The binder covered a surface of an alpha/beta hydrolase from Clostridium scindens made up of an exposed strand, neighbouring helices and adjoining loops. All structures and binding effects described here were computed, not measured.

Target sequence: MRYMEIPVRTECSQPYARLETYILDTPADKIRIARRPMVIICPGGGYEKLSYREGEPLAVHFMNQGYHACVLRYSVVPSRYPAALLELGMAMKLIHEHAQDWHVDTDKIILHGASAGGHLVASLGVFWHQKWLGKMLKV

Starting design, an 83-residue minibinder: GKFFAYARMIKVSEDNQLEAVDAFIEFFRSEEFQKLAEEKDKMSPEELEEKLDELFDKIEEELKKKSNPDDEETYVFVEFVLR

This is the structural model for those sequences.
């Protein structure tokens, strides 16, 4: 397993905004192109804090079932919309950029959110085709 | 290619969030889900959504049976794309 903390900061972001990745090893021997599904976990906490109980424990649980995982430590107060949404978009972009190196099956990316983190995940679904989000992800 | 995006919110006990994760993973590995994913272009988006909703309703119901009535509840949101 490879653990990494990757900044996902914009001008609106808090200094702690990051993607915490839990990348499973891919054995060299059996399936030379083996790829795993990946989950993006957005913890709850009312946009005021980030619940640790809804971060790493869920990530480890998914990993035990063969998923790559990541936890988005998204900006909460005093940052406001759209900071967290942009950070989630950057996380999606990072996953696609690293998909080959991390052996991620990009057809099997799951977003999982609890409470406020669920609201964030839902917001991406609504705004996925928005021009400004697409520009940020493709520029 | 065509793709289908699905998003579902379910209510779960705060103490059963790991059980919810297990249920989601079991569903994604199930023959039922694999068959829906393979046949997605053979049905309308509305039909596919309805079938997924029925399966997630069952997951939510099963998770509720495992919880205590007095447990604090939270919402869990799951989103994925079928390509």
């Amino acid at each position: 397993m490879r653990y990494m903390e990757i900044p996902v900061r914009t001008e609106c972001s808090q200094p702690y905004a990051r993607l915490e990745t839990y990348i499973l090893d891919t054995p060299a021997d059996k399936i030379r192109i083996a790829r795993r599904p990946m989950v993006i976990i957005c913890p709850g906490g009312g946009y005021e804090k980030l619940s640790y109980r809804e971060g790493e424990p869920l990530a480890v649980h998914f990993m035990n079932q063969g998923y790559h995982a990541c936890v988005l430590r998204y900006s909460v107060v005093p940052s406001r919309y759209p900071a967290a949404l942009l950070e989630l978009g950057m996380a999606m972009k990072l996953i696609h950029e690293h998909a080959q190196d991390w052996h991620v099956d990009t057809d099997k990316i799951i977003l999982h959110g609890a409470s406020a983190g669920g609201h964030l995940v839902a917001s991406l679904g609504v705004f996925w085709h928005q021009k400004w989000l697409g520009k940020m992800l493709k520029v | 290619g065509k793709f289908f995006a699905y998003a579902r919110m379910i209510k779960v006990s705060e103490d059963n969030q790991l059980e919810a994760v297990d249920a989601f993973i079991e569903f994604f590995r199930s023959e039922e889900f694999q068959k829906l994913a393979e046949e997605k272009d053979k049905m309308s988006p509305e039909e596919l959504e309805e079938k997924l909703d029925e399966l997630f309703d069952k997951i939510e119901e099963e998770l509720k049976k495992k919880s205590n009535p007095d447990d604090e509840e939270t919402y869990v949101f799951v989103e994925f794309v079928l390509r």

The binder's first helix lay against target Leu58, His61, Phe62 and Gln65, while its second strand paired with the target backbone from Leu111 to Ser115. Each round edited the binder and compared the result with the current lead, initially the starting design.

## Round 1: position 75

The bottom line on p.Tyr75Pro was unchanged predicted binding. Proline preserved the second strand's backbone hydrogen bond to target Ser115 and also nestled against that residue, suggesting that the aromatic ring was dispensable. The edit was not kept.

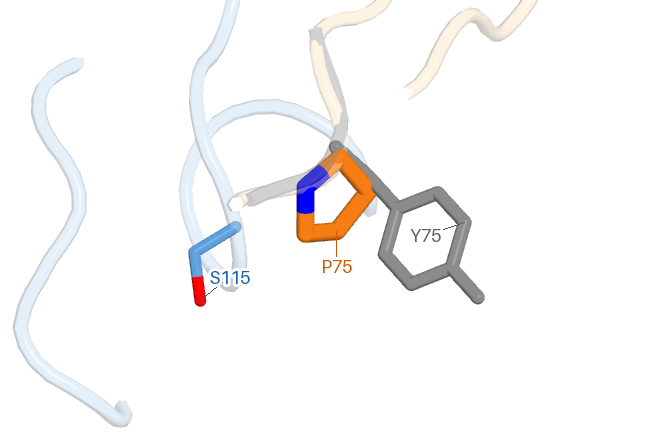
The p.Tyr75Pro edit beside target Ser115, with the old side chain gray, the new one orange and target residues blue. Dashes in these pictures mark polar contacts in a single prediction; a bond that most other predictions lack is treated as absent in the text.

## Round 2: position 76

With p.Val76Thr in place, the binder was predicted to bind worse. Valine had rested against target His112, whereas threonine hydrogen-bonded to His112 and the Gly113 backbone. These bonds may not have repaid the cost of shielding a hydroxyl from water.

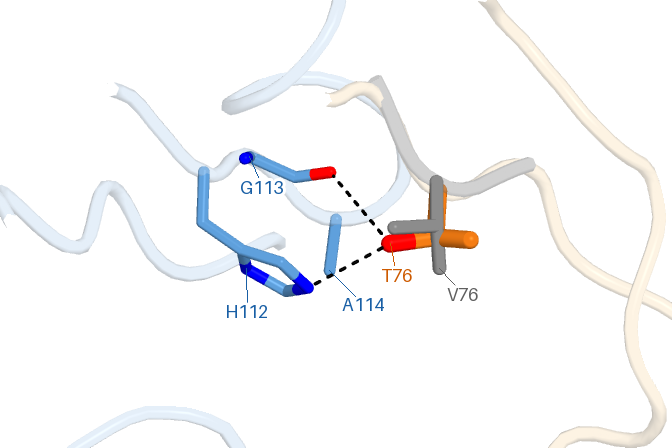
The p.Val76Thr edit with target His112, Gly113 and Ala114.

## Round 3: position 78

Following p.Val78Pro, the binder was expected to bind less tightly. Valine had grazed target Ile110, Leu111 and His112; proline brushed only Leu111. Proline lacks an amide hydrogen and restricts the backbone, so it probably suited the middle of this strand poorly.

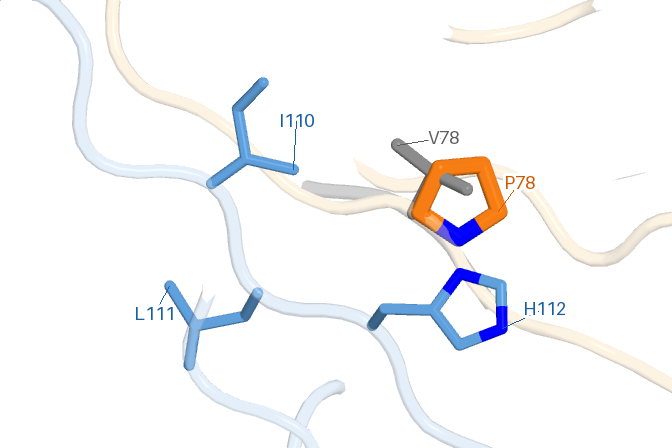
The p.Val78Pro edit with target Ile110, Leu111 and His112.

## Round 4: position 83

The p.Arg83Lys edit had no clear effect on predicted binding. Lysine retained both the positive charge and the terminal residue's salt bridge to target Asp107. The current lead stood.

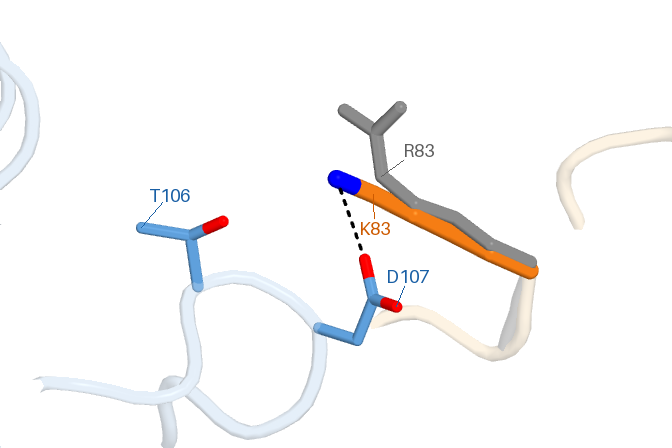
The p.Arg83Lys edit with target Thr106 and Asp107.

## Round 5: position 79

For p.Glu79Thr, the result was poorer predicted binding. Both residues formed the same backbone hydrogen bond to target Leu111, so the contacts did not explain the decline.

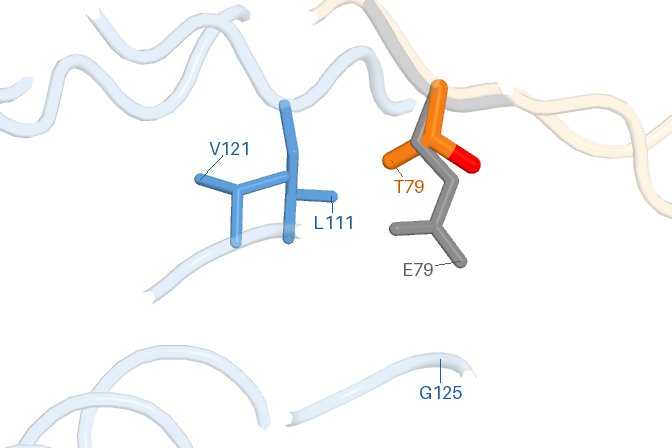
The p.Glu79Thr edit with target Leu111, Val121 and Gly125.

## Round 6: positions 24, 76 and 83

With p.Phe24Ile + p.Val76Thr + p.Arg83Val, the modelled binder bound far worse. Ile24, in the first helix, largely lost phenylalanine's contact with target His112, and Val83 gave up the Asp107 salt bridge. Thr76 repeated its earlier hydrogen bonds. It had been unfavourable alone, but the larger loss could not be assigned to any one edit.

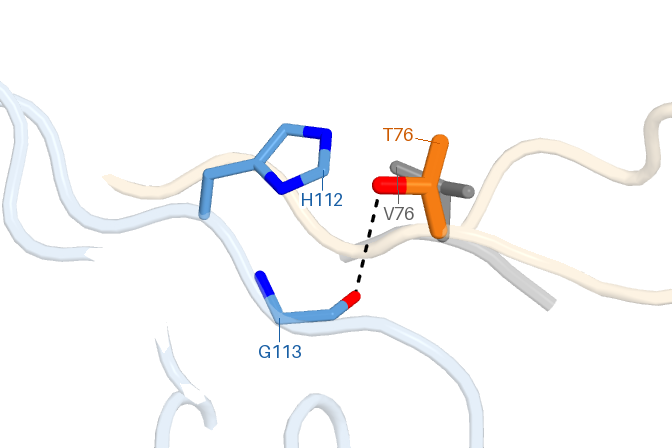
The p.Val76Thr edit with target His112 and Gly113.

## Round 7: position 7

After p.Ala7Leu, the binder was expected to bind more tightly. Alanine, in the first strand, had made no lasting target contact, whereas leucine reached Ala122 on a target helix. The longer side chain probably buried additional nonpolar surface. This design became the current lead.

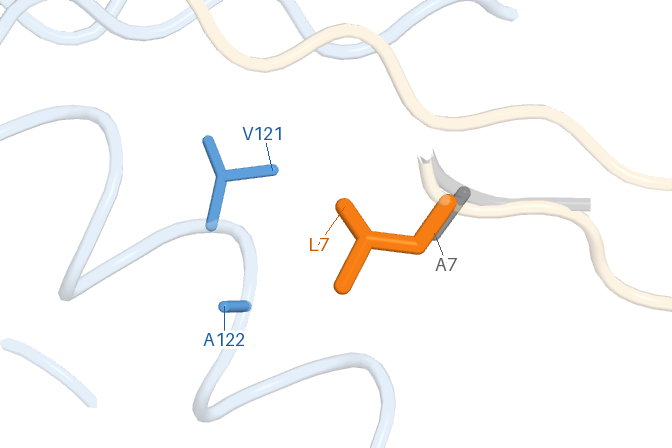
The p.Ala7Leu edit with target Val121 and Ala122.

## Round 8: position 21

The p.Val21Ser edit greatly weakened predicted binding. Valine, in the first helix, had sat against target His61 and Phe62, but serine touched only Phe62. Binder Glu79 and Val81 also lost contact with target Trp128. A small polar residue probably left the space beside the His61 and Phe62 rings underfilled.

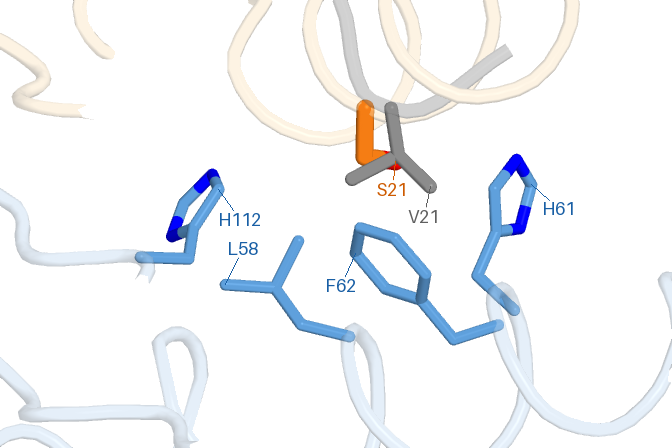
The p.Val21Ser edit with target Leu58, His61, Phe62 and His112.

## Round 9: position 79

The outcome of p.Glu79Leu was improved predicted binding. In the current lead, glutamate had touched target Val121 and Trp128. Leucine kept the backbone bond to Leu111 and fitted against Leu111, Val121 and Gly125. This greasy patch probably preferred a hydrocarbon to a carboxylate, and the earlier threonine may have been too short and polar. The edit was carried forward.

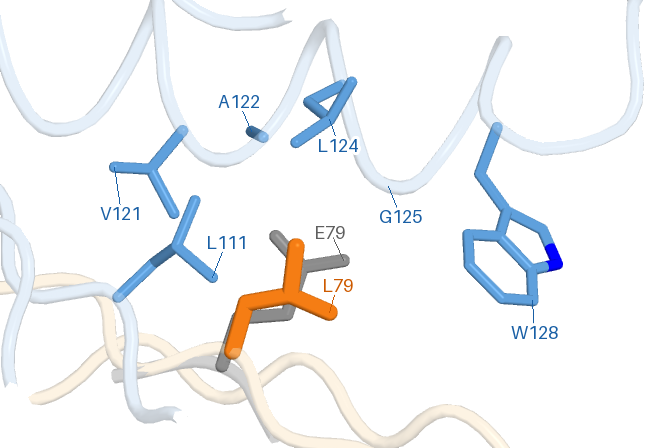
The p.Glu79Leu edit with target Leu111, Val121, Gly125 and Trp128.

## Round 10: positions 73, 75 and 80

Carrying p.Glu73Ile + p.Tyr75Pro + p.Phe80Ile, the binder was predicted to bind far worse. Position 73 had no stable target contact before or after, and Pro75 again met target Ser115. Phe80 had leaned on target Ile110, but Ile80 only skimmed Ile109. Losing that aromatic contact was a plausible cause, although no variant isolated it.

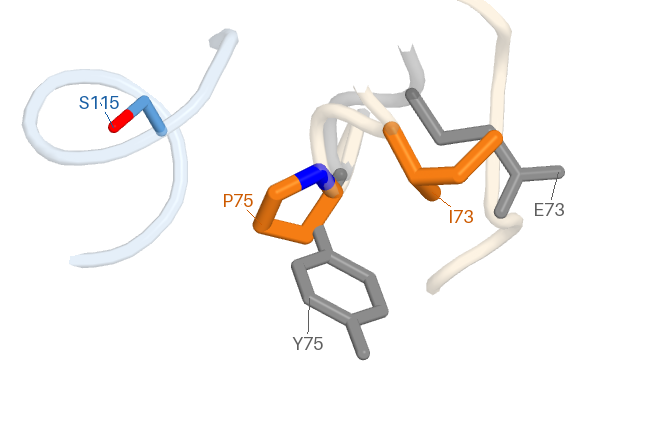
The p.Tyr75Pro and p.Glu73Ile edits with target Ser115.

## Round 11: position 83

Following p.Arg83Asn, the binder was expected to bind about as tightly as the current lead. A hydrogen bond to target Asp107 replaced the salt bridge, suggesting that a polar partner sufficed without a charge. Arg83 was retained.

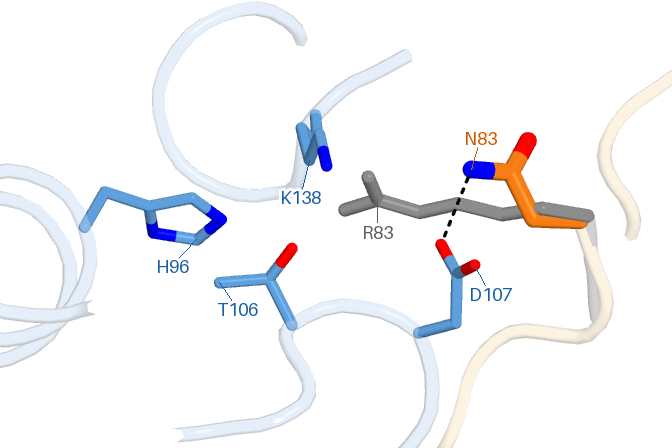
The p.Arg83Asn edit with target Thr106 and Asp107.

## Round 12: position 29

The p.Arg29Gln edit left predicted binding about the same. Arginine, in the first helix, had hydrogen-bonded to the side chain and backbone of target Gln65, while glutamine only brushed Gln65 and Tyr67. Those bonds apparently added little, perhaps because water competed for them. The current lead stood.

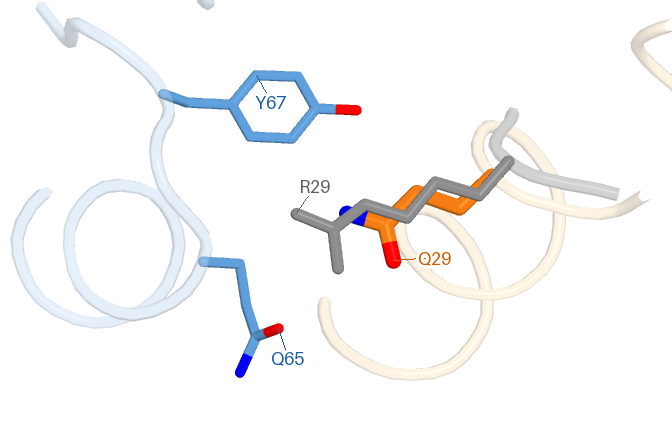
The p.Arg29Gln edit with target Gln65 and Tyr67.

## Round 13: position 28

The result of p.Phe28Lys was much poorer predicted binding. Phenylalanine had extended from the first helix onto target Ile110, whereas lysine made only glancing contact with Ile110 and Tyr67. A flexible, charged chain was probably poor cover for this hydrophobic site.

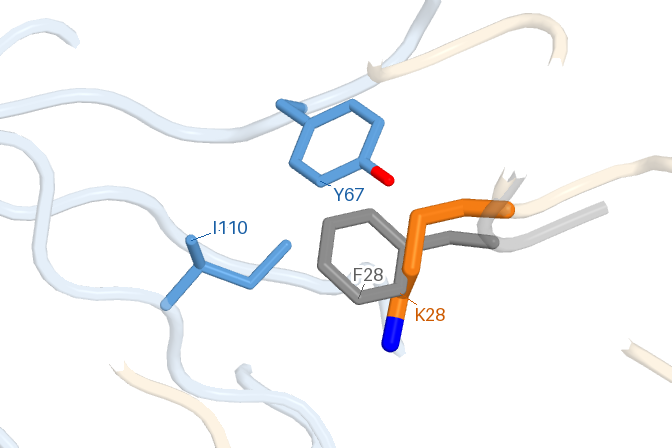
The p.Phe28Lys edit with target Tyr67 and Ile110.

## Round 14: positions 3, 75 and 77

With p.Phe3Pro + p.Tyr75Pro + p.Phe77His, the binder was predicted to bind better. Loop position 3 lost its contact with target Trp128, which binder Ala5 now touched, and Pro75 again rested on Ser115. His77 preserved phenylalanine's backbone bond to Gly113 and its contacts with Gly118, Val121 and Ala122. Pro75 had been neutral alone, and the contacts did not reveal the source of the gain. All three edits entered the current lead.

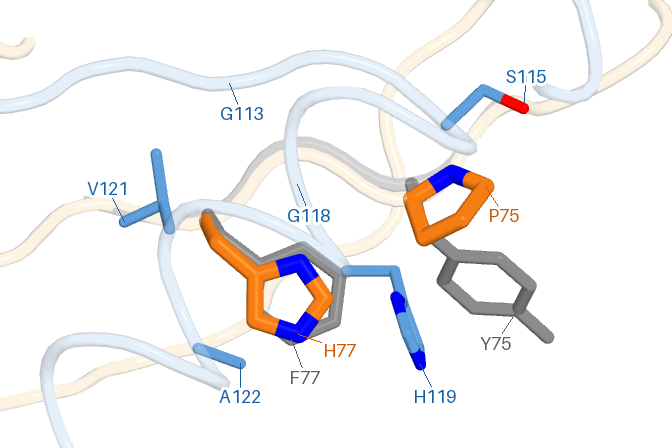
The p.Phe77His and p.Tyr75Pro edits with target Gly113, Ser115, Gly118, Val121 and Ala122.

## Round 15: positions 76, 79 and 81

After p.Val76Met + p.Leu79Ile + p.Val81Leu, the binder was expected to bind far less tightly. Met76 pressed against target His112, which valine had only grazed in the current lead. Ile79 kept the backbone bond and the Val121 contact but lost side-chain contact with Leu111, Leu124 and Gly125. Leu81 left Trp128, as did binder Ala5. All three replacements were hydrophobic, which pointed to shape, though their effects could not be separated.

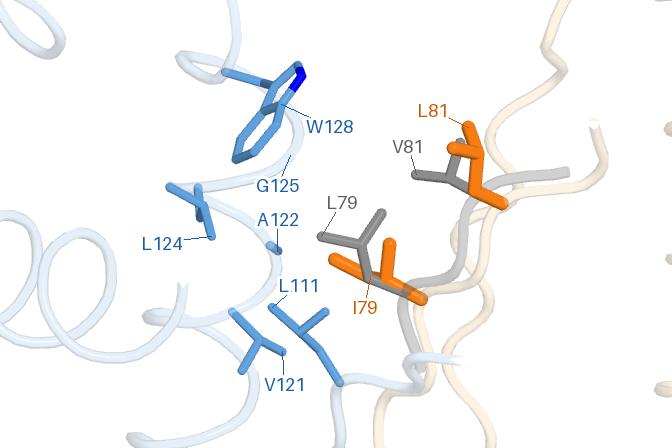
The p.Leu79Ile and p.Val81Leu edits with target Leu111, Val121, Leu124, Gly125 and Trp128.

## Round 16: position 7

The p.Leu7Phe edit weakened predicted binding. Phenylalanine met target Gly125 instead of Ala122. Binder His77 lost contact with target Val121 and Ala122, and binder Leu79 with Leu124, suggesting that the bulky ring disturbed its neighbours.

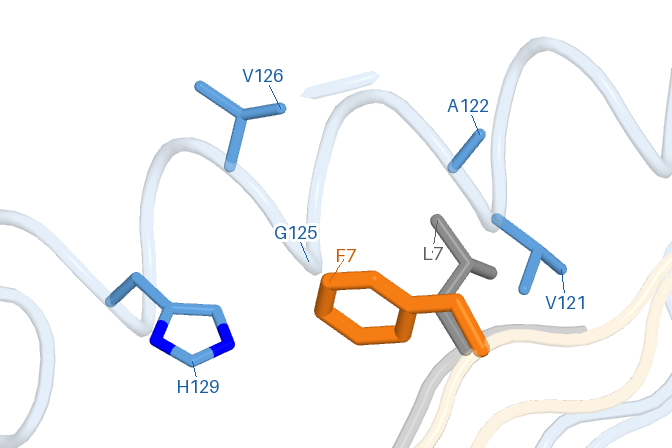
The p.Leu7Phe edit with target Val121, Ala122 and Gly125.

## Round 17: position 79

For p.Leu79Met, predicted binding was essentially unaffected. Methionine kept the backbone bond and the Gly125 contact, trading side-chain contacts with target Leu111, Val121 and Leu124 for Trp128. A flexible hydrophobic chain apparently served about as well. Leu79 was retained.

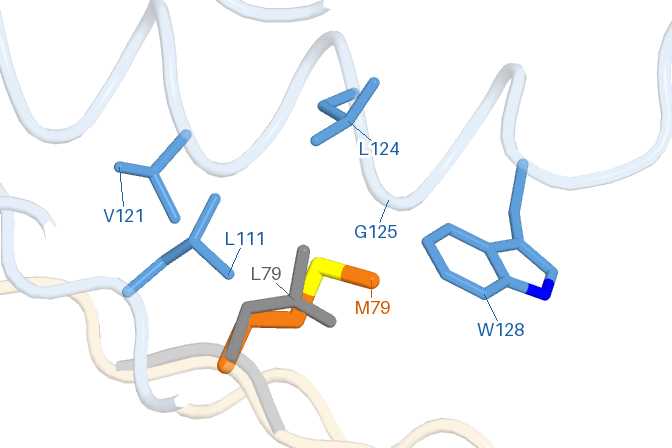
The p.Leu79Met edit with target Leu111, Val121, Leu124, Gly125 and Trp128.

## Round 18: position 76

With p.Val76Ile in place, the binder was predicted to bind about the same. Valine had lightly touched target His112 and Gly113, while isoleucine reached Ala114. Unlike threonine, it kept the position nonpolar, which may explain why it was tolerated. The edit was not adopted.

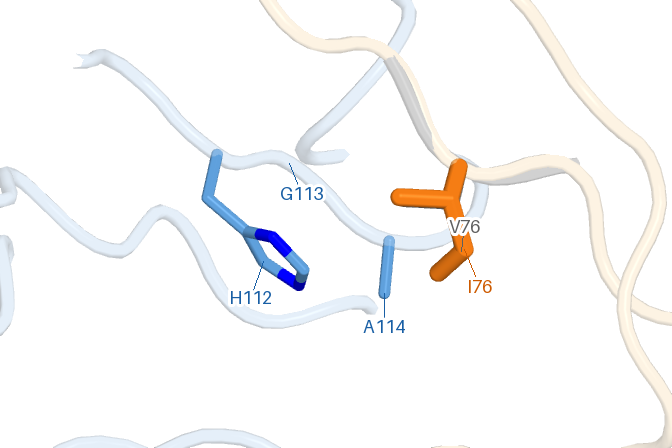
The p.Val76Ile edit with target His112, Gly113 and Ala114.

## The resulting design and the target's preferences

The best design came from round 14 and carried p.Phe3Pro + p.Ala7Leu + p.Tyr75Pro + p.Phe77His + p.Glu79Leu. It was predicted to bind far better than the starting design, with a confidently modelled interface.

Final sequence: GKPFAYLRMIKVSEDNQLEAVDAFIEFFRSEEFQKLAEEKDKMSPEELEEKLDELFDKIEEELKKKSNPDDEETPVHVLFVLR

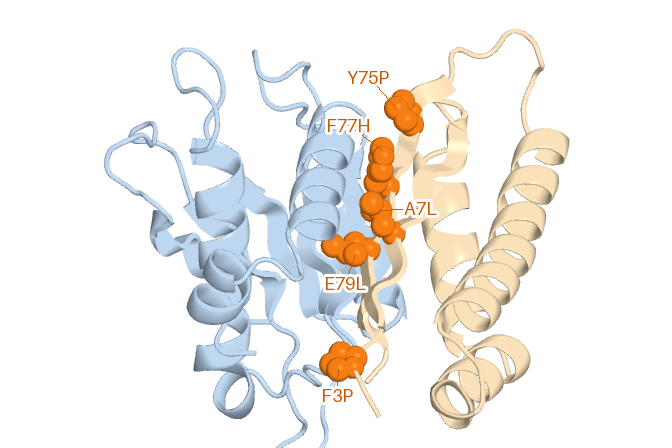
The final complex, with the target pale blue, the binder pale orange and side chains that differ from the start as orange spheres.

The predictions favoured a binder strand paired through positions 75, 77 and 79 with target Ser115, Gly113 and Leu111, supported by well-fitted hydrophobic side chains. These were valine at 21 against target His61 and Phe62, phenylalanine at 28 over Ile110, leucine at 7 against Ala122, leucine or methionine at 79 beside Gly125, and valine or isoleucine at 76. Pro3, Pro75 and His77 were favoured as a set, while support for Phe24, Phe80 and Val81 came only from combined edits. Positions 29 and 83 tolerated the other polar residues tried.

The predictions argued against serine at 21, lysine at 28, threonine at 76, glutamate or threonine at 79, proline at 78 and phenylalanine in place of Leu7. Overall, they favoured snug nonpolar contact over additional side-chain hydrogen bonds.